User: My target is a CAP domain-containing protein from a Microthrixaceae bacterium. How does the starting nanobody sit on it?

Target: MKTRAKTLLLVPVLAFLLAGCEGGEFARSIQLTNQYREAHGVHVVLNNATLQAKAQNWAEVLAAEGRLVHSNLAEGAGGGWHALGENLAMASSIDEAQQLFVNSPSHRRTLVSSRYNQVGVGVATRGGRYYVVQVFGG

Starting nanobody: QVQLVESGGGLVQVGGSLRLSCVVSGSIDNLYLMGWYRQAPGKRREMVADISLFGSANYAGSVKGRFTISRDNAKKTSYLQMNNVKPEDTGVYYCRLISYYSYWGQGTQVTVSS

A model of the two together, with the target as the first chain:
Amino acid sequence: MKTRAKTLLLVPVLAFLLAGCEGGEFARSIQLTNQYREAHGVHVVLNNATLQAKAQNWAEVLAAEGRLVHSNLAEGAGGGWHALGENLAMASSIDEAQQLFVNSPSHRRTLVSSRYNQVGVGVATRGGRYYVVQVFGG
Amino acid sequence: QVQLVESGGGLVQVGGSLRLSCVVSGSIDNLYLMGWYRQAPGKRREMVADISLFGSANYAGSVKGRFTISRDNAKKTSYLQMNNVKPEDTGVYYCRLISYYSYWGQGTQVTVSS
């Protein structure tokens, strides 16, 4: 079990990383997202395992397809959400994907929306490209 | 309940051909990605090929040009045509489905003999 306490100094969050996964990549995406949210006066989002599994599965579909298409947001997200959102990027690195989100008004609006308090991130690599999926819930 | 059932495994001579099938049963829609993975003894399970609902097919470098993946959406079935097989292709072949969840078959043994 790996704890991500450094990303959430005020509220410890247990991040459950699967053995053999590139946990550093989706953890980096969450870290960058929360840095951006805090800089804009918005509460952090916490990792949600169901949203993470959904995001990971969709990242694998996008990587196999080689293009970006939004998922059906409710599929695989679990119940009980008042709001769901999704950001998608194809980039050469996790940090570049995050910069693409920040530089796009629609993605940025999702990044800093106070409607969300949880996130799941999926990352798949194909053909030298990262496919990054962020699924937000609140 | 969703089930994935592989068939077509068995013994094949080096240089020969074999066709694997994976049938998806149960009430499930949106078969976004169907794929084949394999595992040799003592090795990690590795991707062999996958094919998206949109028709994009991808292959591991070690099988490109020899294996072909296809799917029949009406029958909820994927196929792996294995041509010019090599000893290195020996292993248990698992089919995989991504819908809104990820599903795996139980596997079918392929043994390549000289």

Reply: Every structure and binding effect described here is computed, not measured. Numbering runs sequentially along each chain.

Binder Tyr32, Leu33 and Ile98 gather around Val61 on a target helix. Around them, binder Ser52 and Ser56 hydrogen-bond to target Glu65, and binder Asn30 and Tyr32 to target Glu75. Salt bridges join binder Asp50 to target Arg126 and binder Arg96 to target Glu60. Each candidate mutates the binder and is compared with the parent sequence, the best design so far.

User: What does Ile98→Lys + Ser102→Tyr do?

Reply: It is predicted to diminish binding sharply. Ile98 in CDR3 rests against target Asn57, Glu60 and Val61, while Ser102 only grazes the target. No reliable pose emerges; burying a charge may be costly, but neither mutation is tested alone.

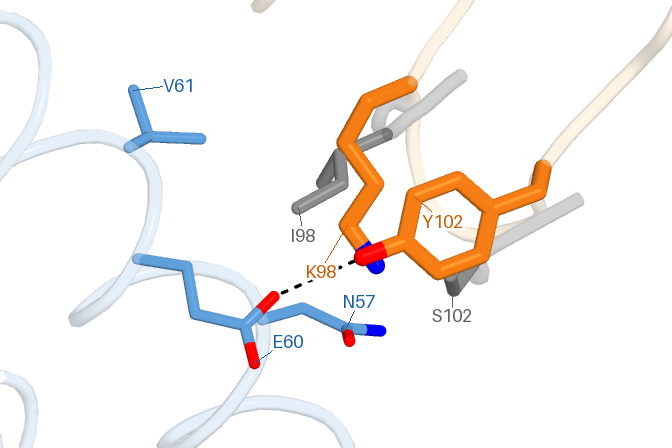
Ile98→Lys + Ser102→Tyr, with old side chains gray, new ones orange, and target Asn57, Glu60 and Val61 blue. Here and below, any dashes link polar atoms that lie close in one sampled model; some don't hold up in repeat predictions, and the text doesn't count them.

User: And Tyr101→Leu?

Reply: This candidate scores above the parent sequence and replaces it. Tyrosine brushes target Asn57 and Gly76, and leucine only Asn57, so the contacts do not explain the gain.

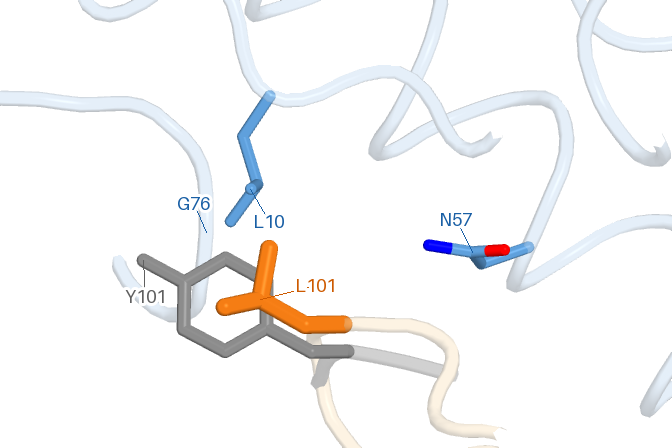
Tyr101→Leu with target Leu10, Asn57 and Gly76.

User: What about Leu33→Ile + Ile98→Leu?

Reply: The pair is expected to hurt badly. Leu33 in CDR1 lies against target Val61 and Ala64, and Ile98 shares that valine. The candidate has no dependable pose despite similar hydrophobicity, suggesting that shape matters at one or both positions.

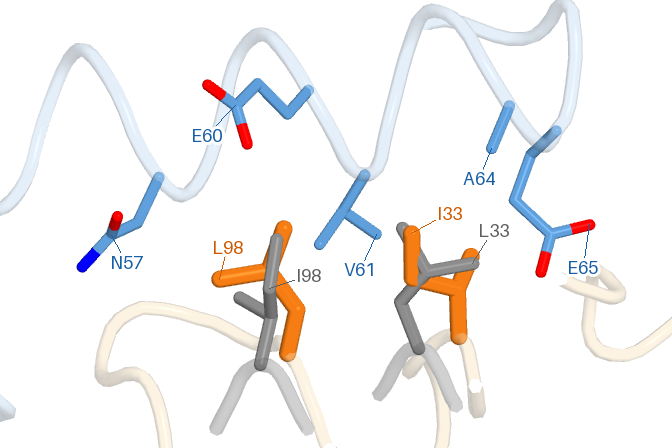
Leu33→Ile + Ile98→Leu with target Asn57, Glu60, Val61 and Ala64.

User: How does Phe54→Trp + Tyr100→Trp fare?

Reply: It is predicted to boost binding, and both mutations are kept. In CDR2, Trp54 retains phenylalanine's contact with target Glu65 and also reaches Val61. Trp100 stays against target Glu75 and Gly76 but loses a backbone hydrogen bond to Asn57. Larger rings may cover more surface, though either mutation could be responsible.

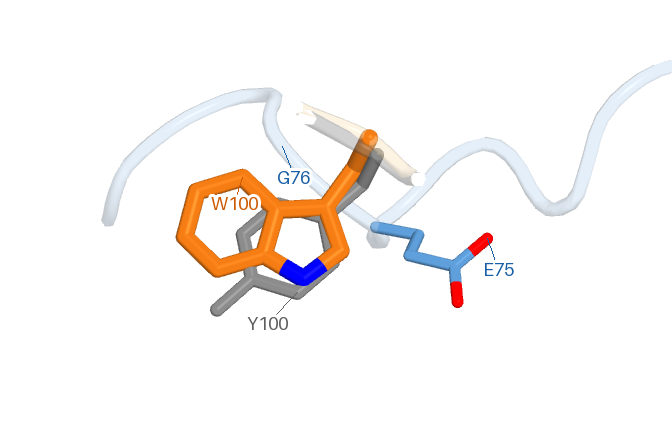
Tyr100→Trp with target Glu75 and Gly76.

User: And Asp50→Met + Ser52→His?

Reply: This scores far below the parent sequence. The binder cannot be placed confidently, plausibly because it gives up both the acid pairing with target Arg126 and the small hydroxyl bonding to target Glu65.

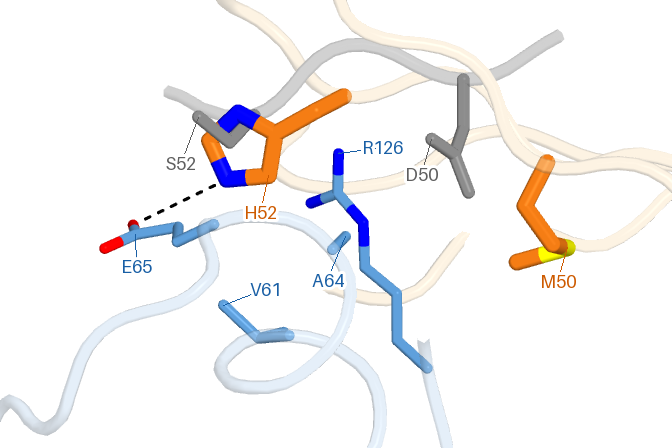
Asp50→Met + Ser52→His with target Glu65 and Arg126.

User: What happens with Ile98→Val + Trp100→Tyr?

Reply: It scores about level with the parent sequence, which stays. The shorter valine keeps target Asn57 and Val61 but loses Glu60. Tyr100 adds contacts with target Trp58, Asn72 and Asn57, so losses and gains may cancel.

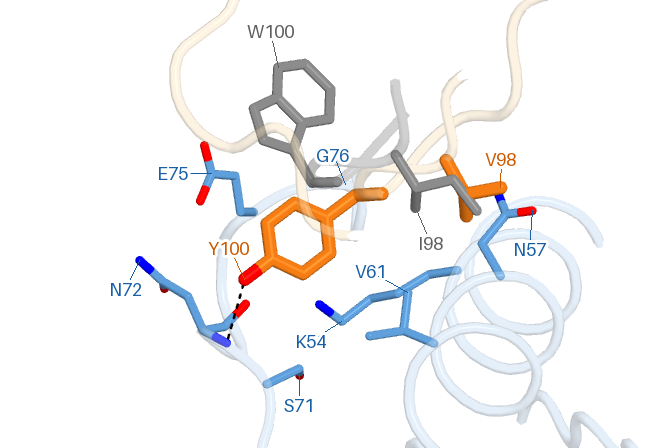
Ile98→Val + Trp100→Tyr with target Asn57, Val61, Asn72 and Glu75.

User: And Asp50→Thr + Arg96→Met?

Reply: This is expected to be a weaker binder. The salt bridges to target Arg126 and Glu60 vanish, Thr50 merely skims target Ala64, and Met96 finds no lasting partner. Lost charge pairing is a likely cause.

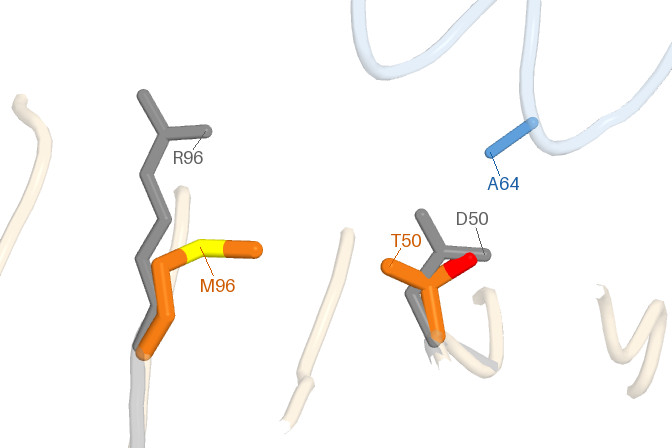
Asp50→Thr + Arg96→Met with target Ala64, the old binder overlaid on the new pose.

User: What does Leu33→Ile do alone?

Reply: It is predicted to diminish binding greatly. Leucine's fit against target Val61 and Ala64 gives way to an uncertain pose, perhaps because isoleucine branches closer to the backbone. This mutation could account for the earlier result with Ile98→Leu.

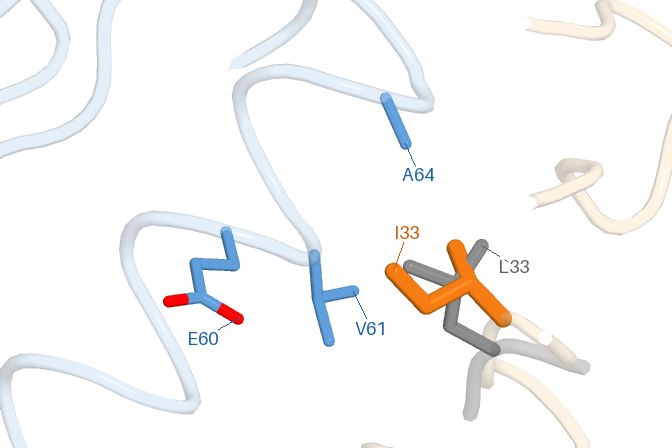
Leu33→Ile with target Glu60, Val61 and Ala64.

User: How about Tyr32→Trp + Arg96→Tyr?

Reply: The candidate scores far below the parent sequence. Trp32 keeps target Trp58 and Val61 and adds Asn57, but loses tyrosine's hydrogen bond to Glu75. Tyr96 gives up the salt bridge to target Glu60. Contacts also shift elsewhere, with binder Leu33 leaving target Val61, so the damage may be distributed.

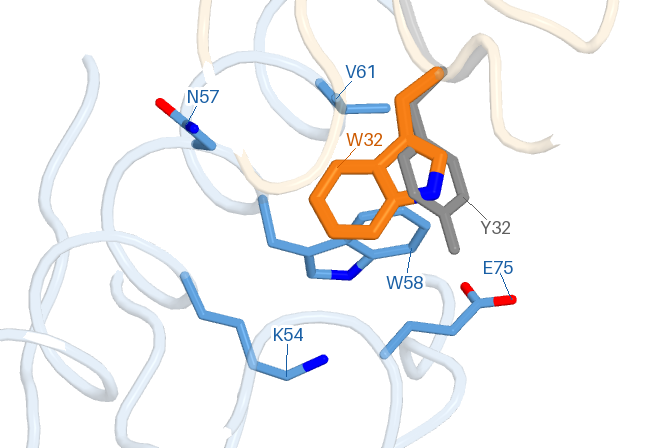
Tyr32→Trp with target Trp58, Val61 and Glu75, the old binder overlaid on the new pose.

User: And Asn30→Leu + Asn58→Arg?

Reply: Together they are expected to hurt. Leu30 loses the hydrogen bond to target Glu75. Asn58 bonds to target Arg126 and the Ala64 backbone, whereas Arg58 just leans on Ala64. Binder Asp50 also loses its salt bridge, possibly because the new positive charge displaces Arg126.

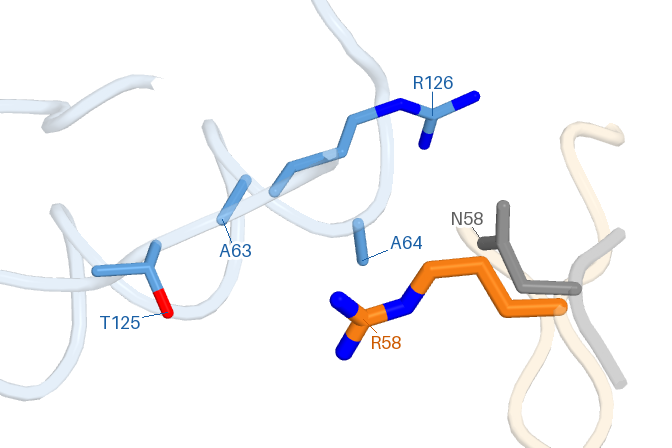
Asn58→Arg with target Ala64 and Arg126.

User: What about Trp54→Asn + Ser56→Arg?

Reply: This pair is predicted to diminish binding. Tryptophan covers target Val61 and Glu65, while asparagine hardly reaches Glu65. Arg56 bonds to that glutamate's backbone instead of its side chain. The added positive charge apparently cannot make up for what is lost.

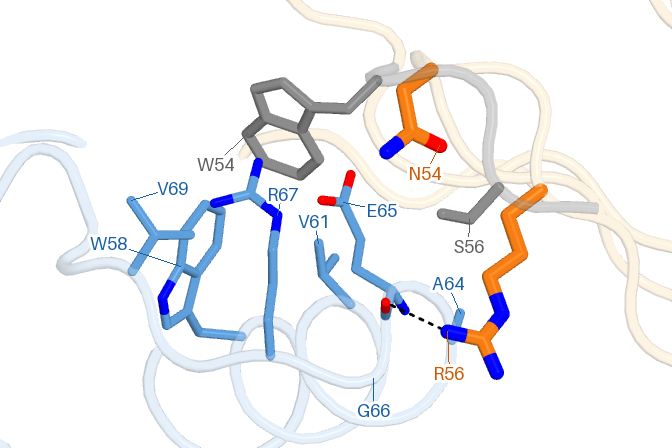
Trp54→Asn + Ser56→Arg with target Val61 and Glu65.

User: And Tyr32→Trp + Leu101→Ser?

Reply: A weaker binder is expected. Trp32 again loses target Glu75, while Ser101, like leucine, only grazes target Asn57. Binder Ile98 and Trp100 also shed contacts, hinting that the bulkier ring unsettles its neighbours.

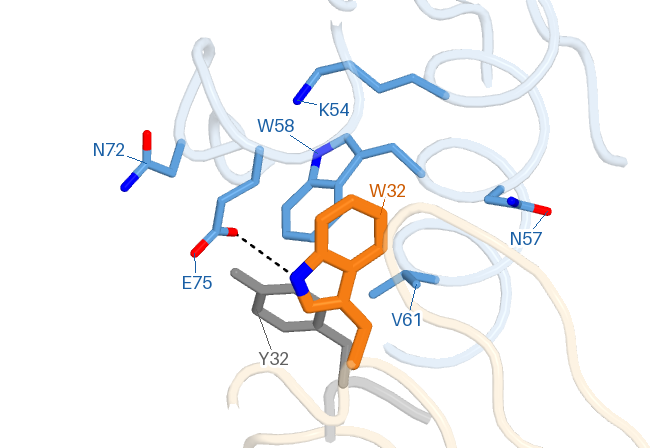
Tyr32→Trp with target Trp58, Val61 and Glu75.

User: What does Ile98→Gln do?

Reply: It scores below the parent sequence. Glutamine gains hydrogen bonds to target Asn57 and Glu60 but leaves Val61. Nonpolar packing seems worth more here, perhaps because polar groups must shed water to bond.

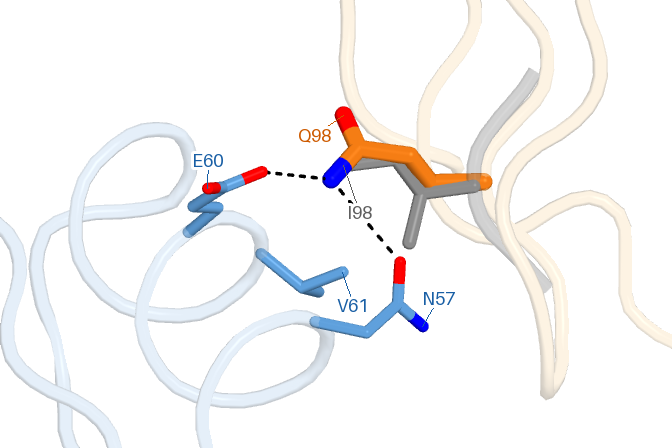
Ile98→Gln with target Asn57, Glu60 and Val61.

User: And Ser52→Lys + Leu101→His?

Reply: These mutations are expected to hurt severely. Ser52 bonds to target Glu65, Leu101 is peripheral, and replacing them leaves no trustworthy pose. Lysine may be too long despite its complementary charge, though histidine could contribute.

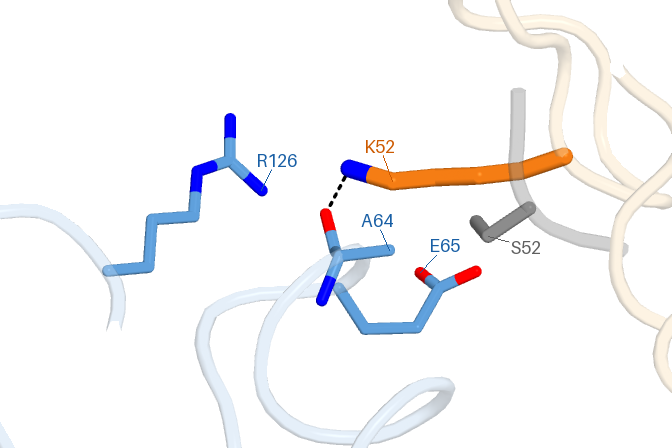
Ser52→Lys with target Ala64, Glu65 and Arg126.

User: How does Ile98→Leu + Ser99→Gln fare?

Reply: It is expected to be a stronger binder and becomes the parent sequence. Leu98 keeps target Asn57, Glu60 and Val61, and Gln99 brushes Asn57 where serine has no steady contact. Binder Trp54 gains target Val69 and binder Ser56 bonds to the Glu65 backbone, although target Arg126 loses its salt bridge and some packing. The binder may sit better on the helix, but neither mutation can be credited alone.

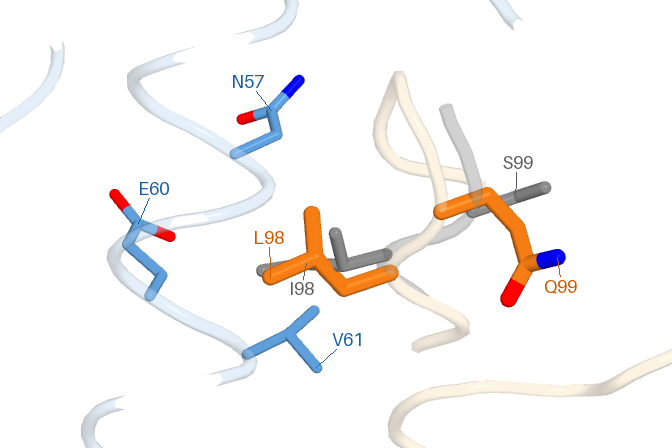
Ile98→Leu + Ser99→Gln with target Asn57, Glu60 and Val61.

User: And Tyr32→Trp + Trp54→Tyr?

Reply: This is predicted to diminish binding steeply. No convincing pose remains, perhaps because it removes the hydroxyl bonding to target Glu75 while shrinking the ring that spans target Trp58, Val61, Glu65 and Val69.

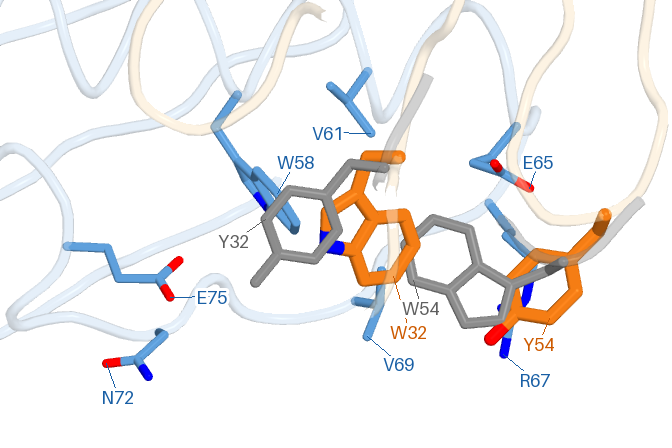
Tyr32→Trp + Trp54→Tyr with target Trp58, Val61, Glu65, Val69 and Glu75.

User: Which design is best overall?

Reply: The one carrying Phe54→Trp + Ile98→Leu + Ser99→Gln + Tyr100→Trp + Tyr101→Leu. It scores far above the starting design, with a confidently predicted interface.

Final nanobody: QVQLVESGGGLVQVGGSLRLSCVVSGSIDNLYLMGWYRQAPGKRREMVADISLWGSANYAGSVKGRFTISRDNAKKTSYLQMNNVKPEDTGVYYCRLLQWLSYWGQGTQVTVSS

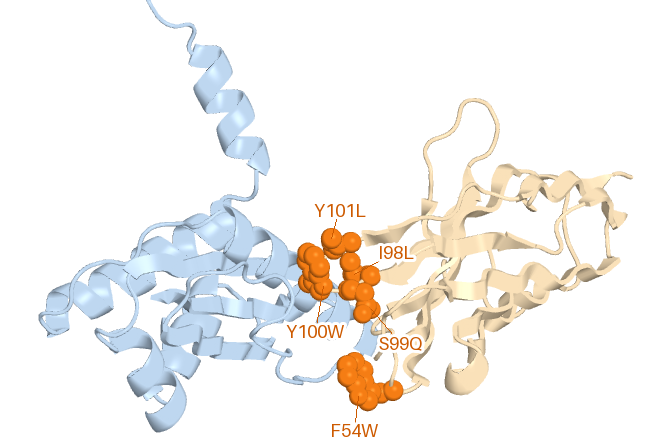
The final complex, with the target pale blue, the binder pale orange and side chains that differ from the start as orange spheres.

User: What does this target want from a binder?

Reply: The predictions favor closely fitted hydrophobic side chains around target Val61: leucine at binder position 33, an aliphatic residue such as leucine at 98, and a large aromatic at 54. They also favor an aromatic at 100 against target Glu75 and Gly76, and tyrosine at 32, which both packs and bonds to Glu75.

Around that core, they favor compact polar residues: binder Ser52 and Ser56 for target Glu65, and binder Asn58 for target Ala64 and Arg126. Binder Arg96 keeps its salt bridge to target Glu60, whereas the one from binder Asp50 appears dispensable.

They argue most directly against isoleucine at 33 and glutamine at 98. On the evidence of paired mutations only, they also disfavor tryptophan at 32, bulky residues at 52, arginine at 56 or 58, lysine at 98, and removing the charge at 96.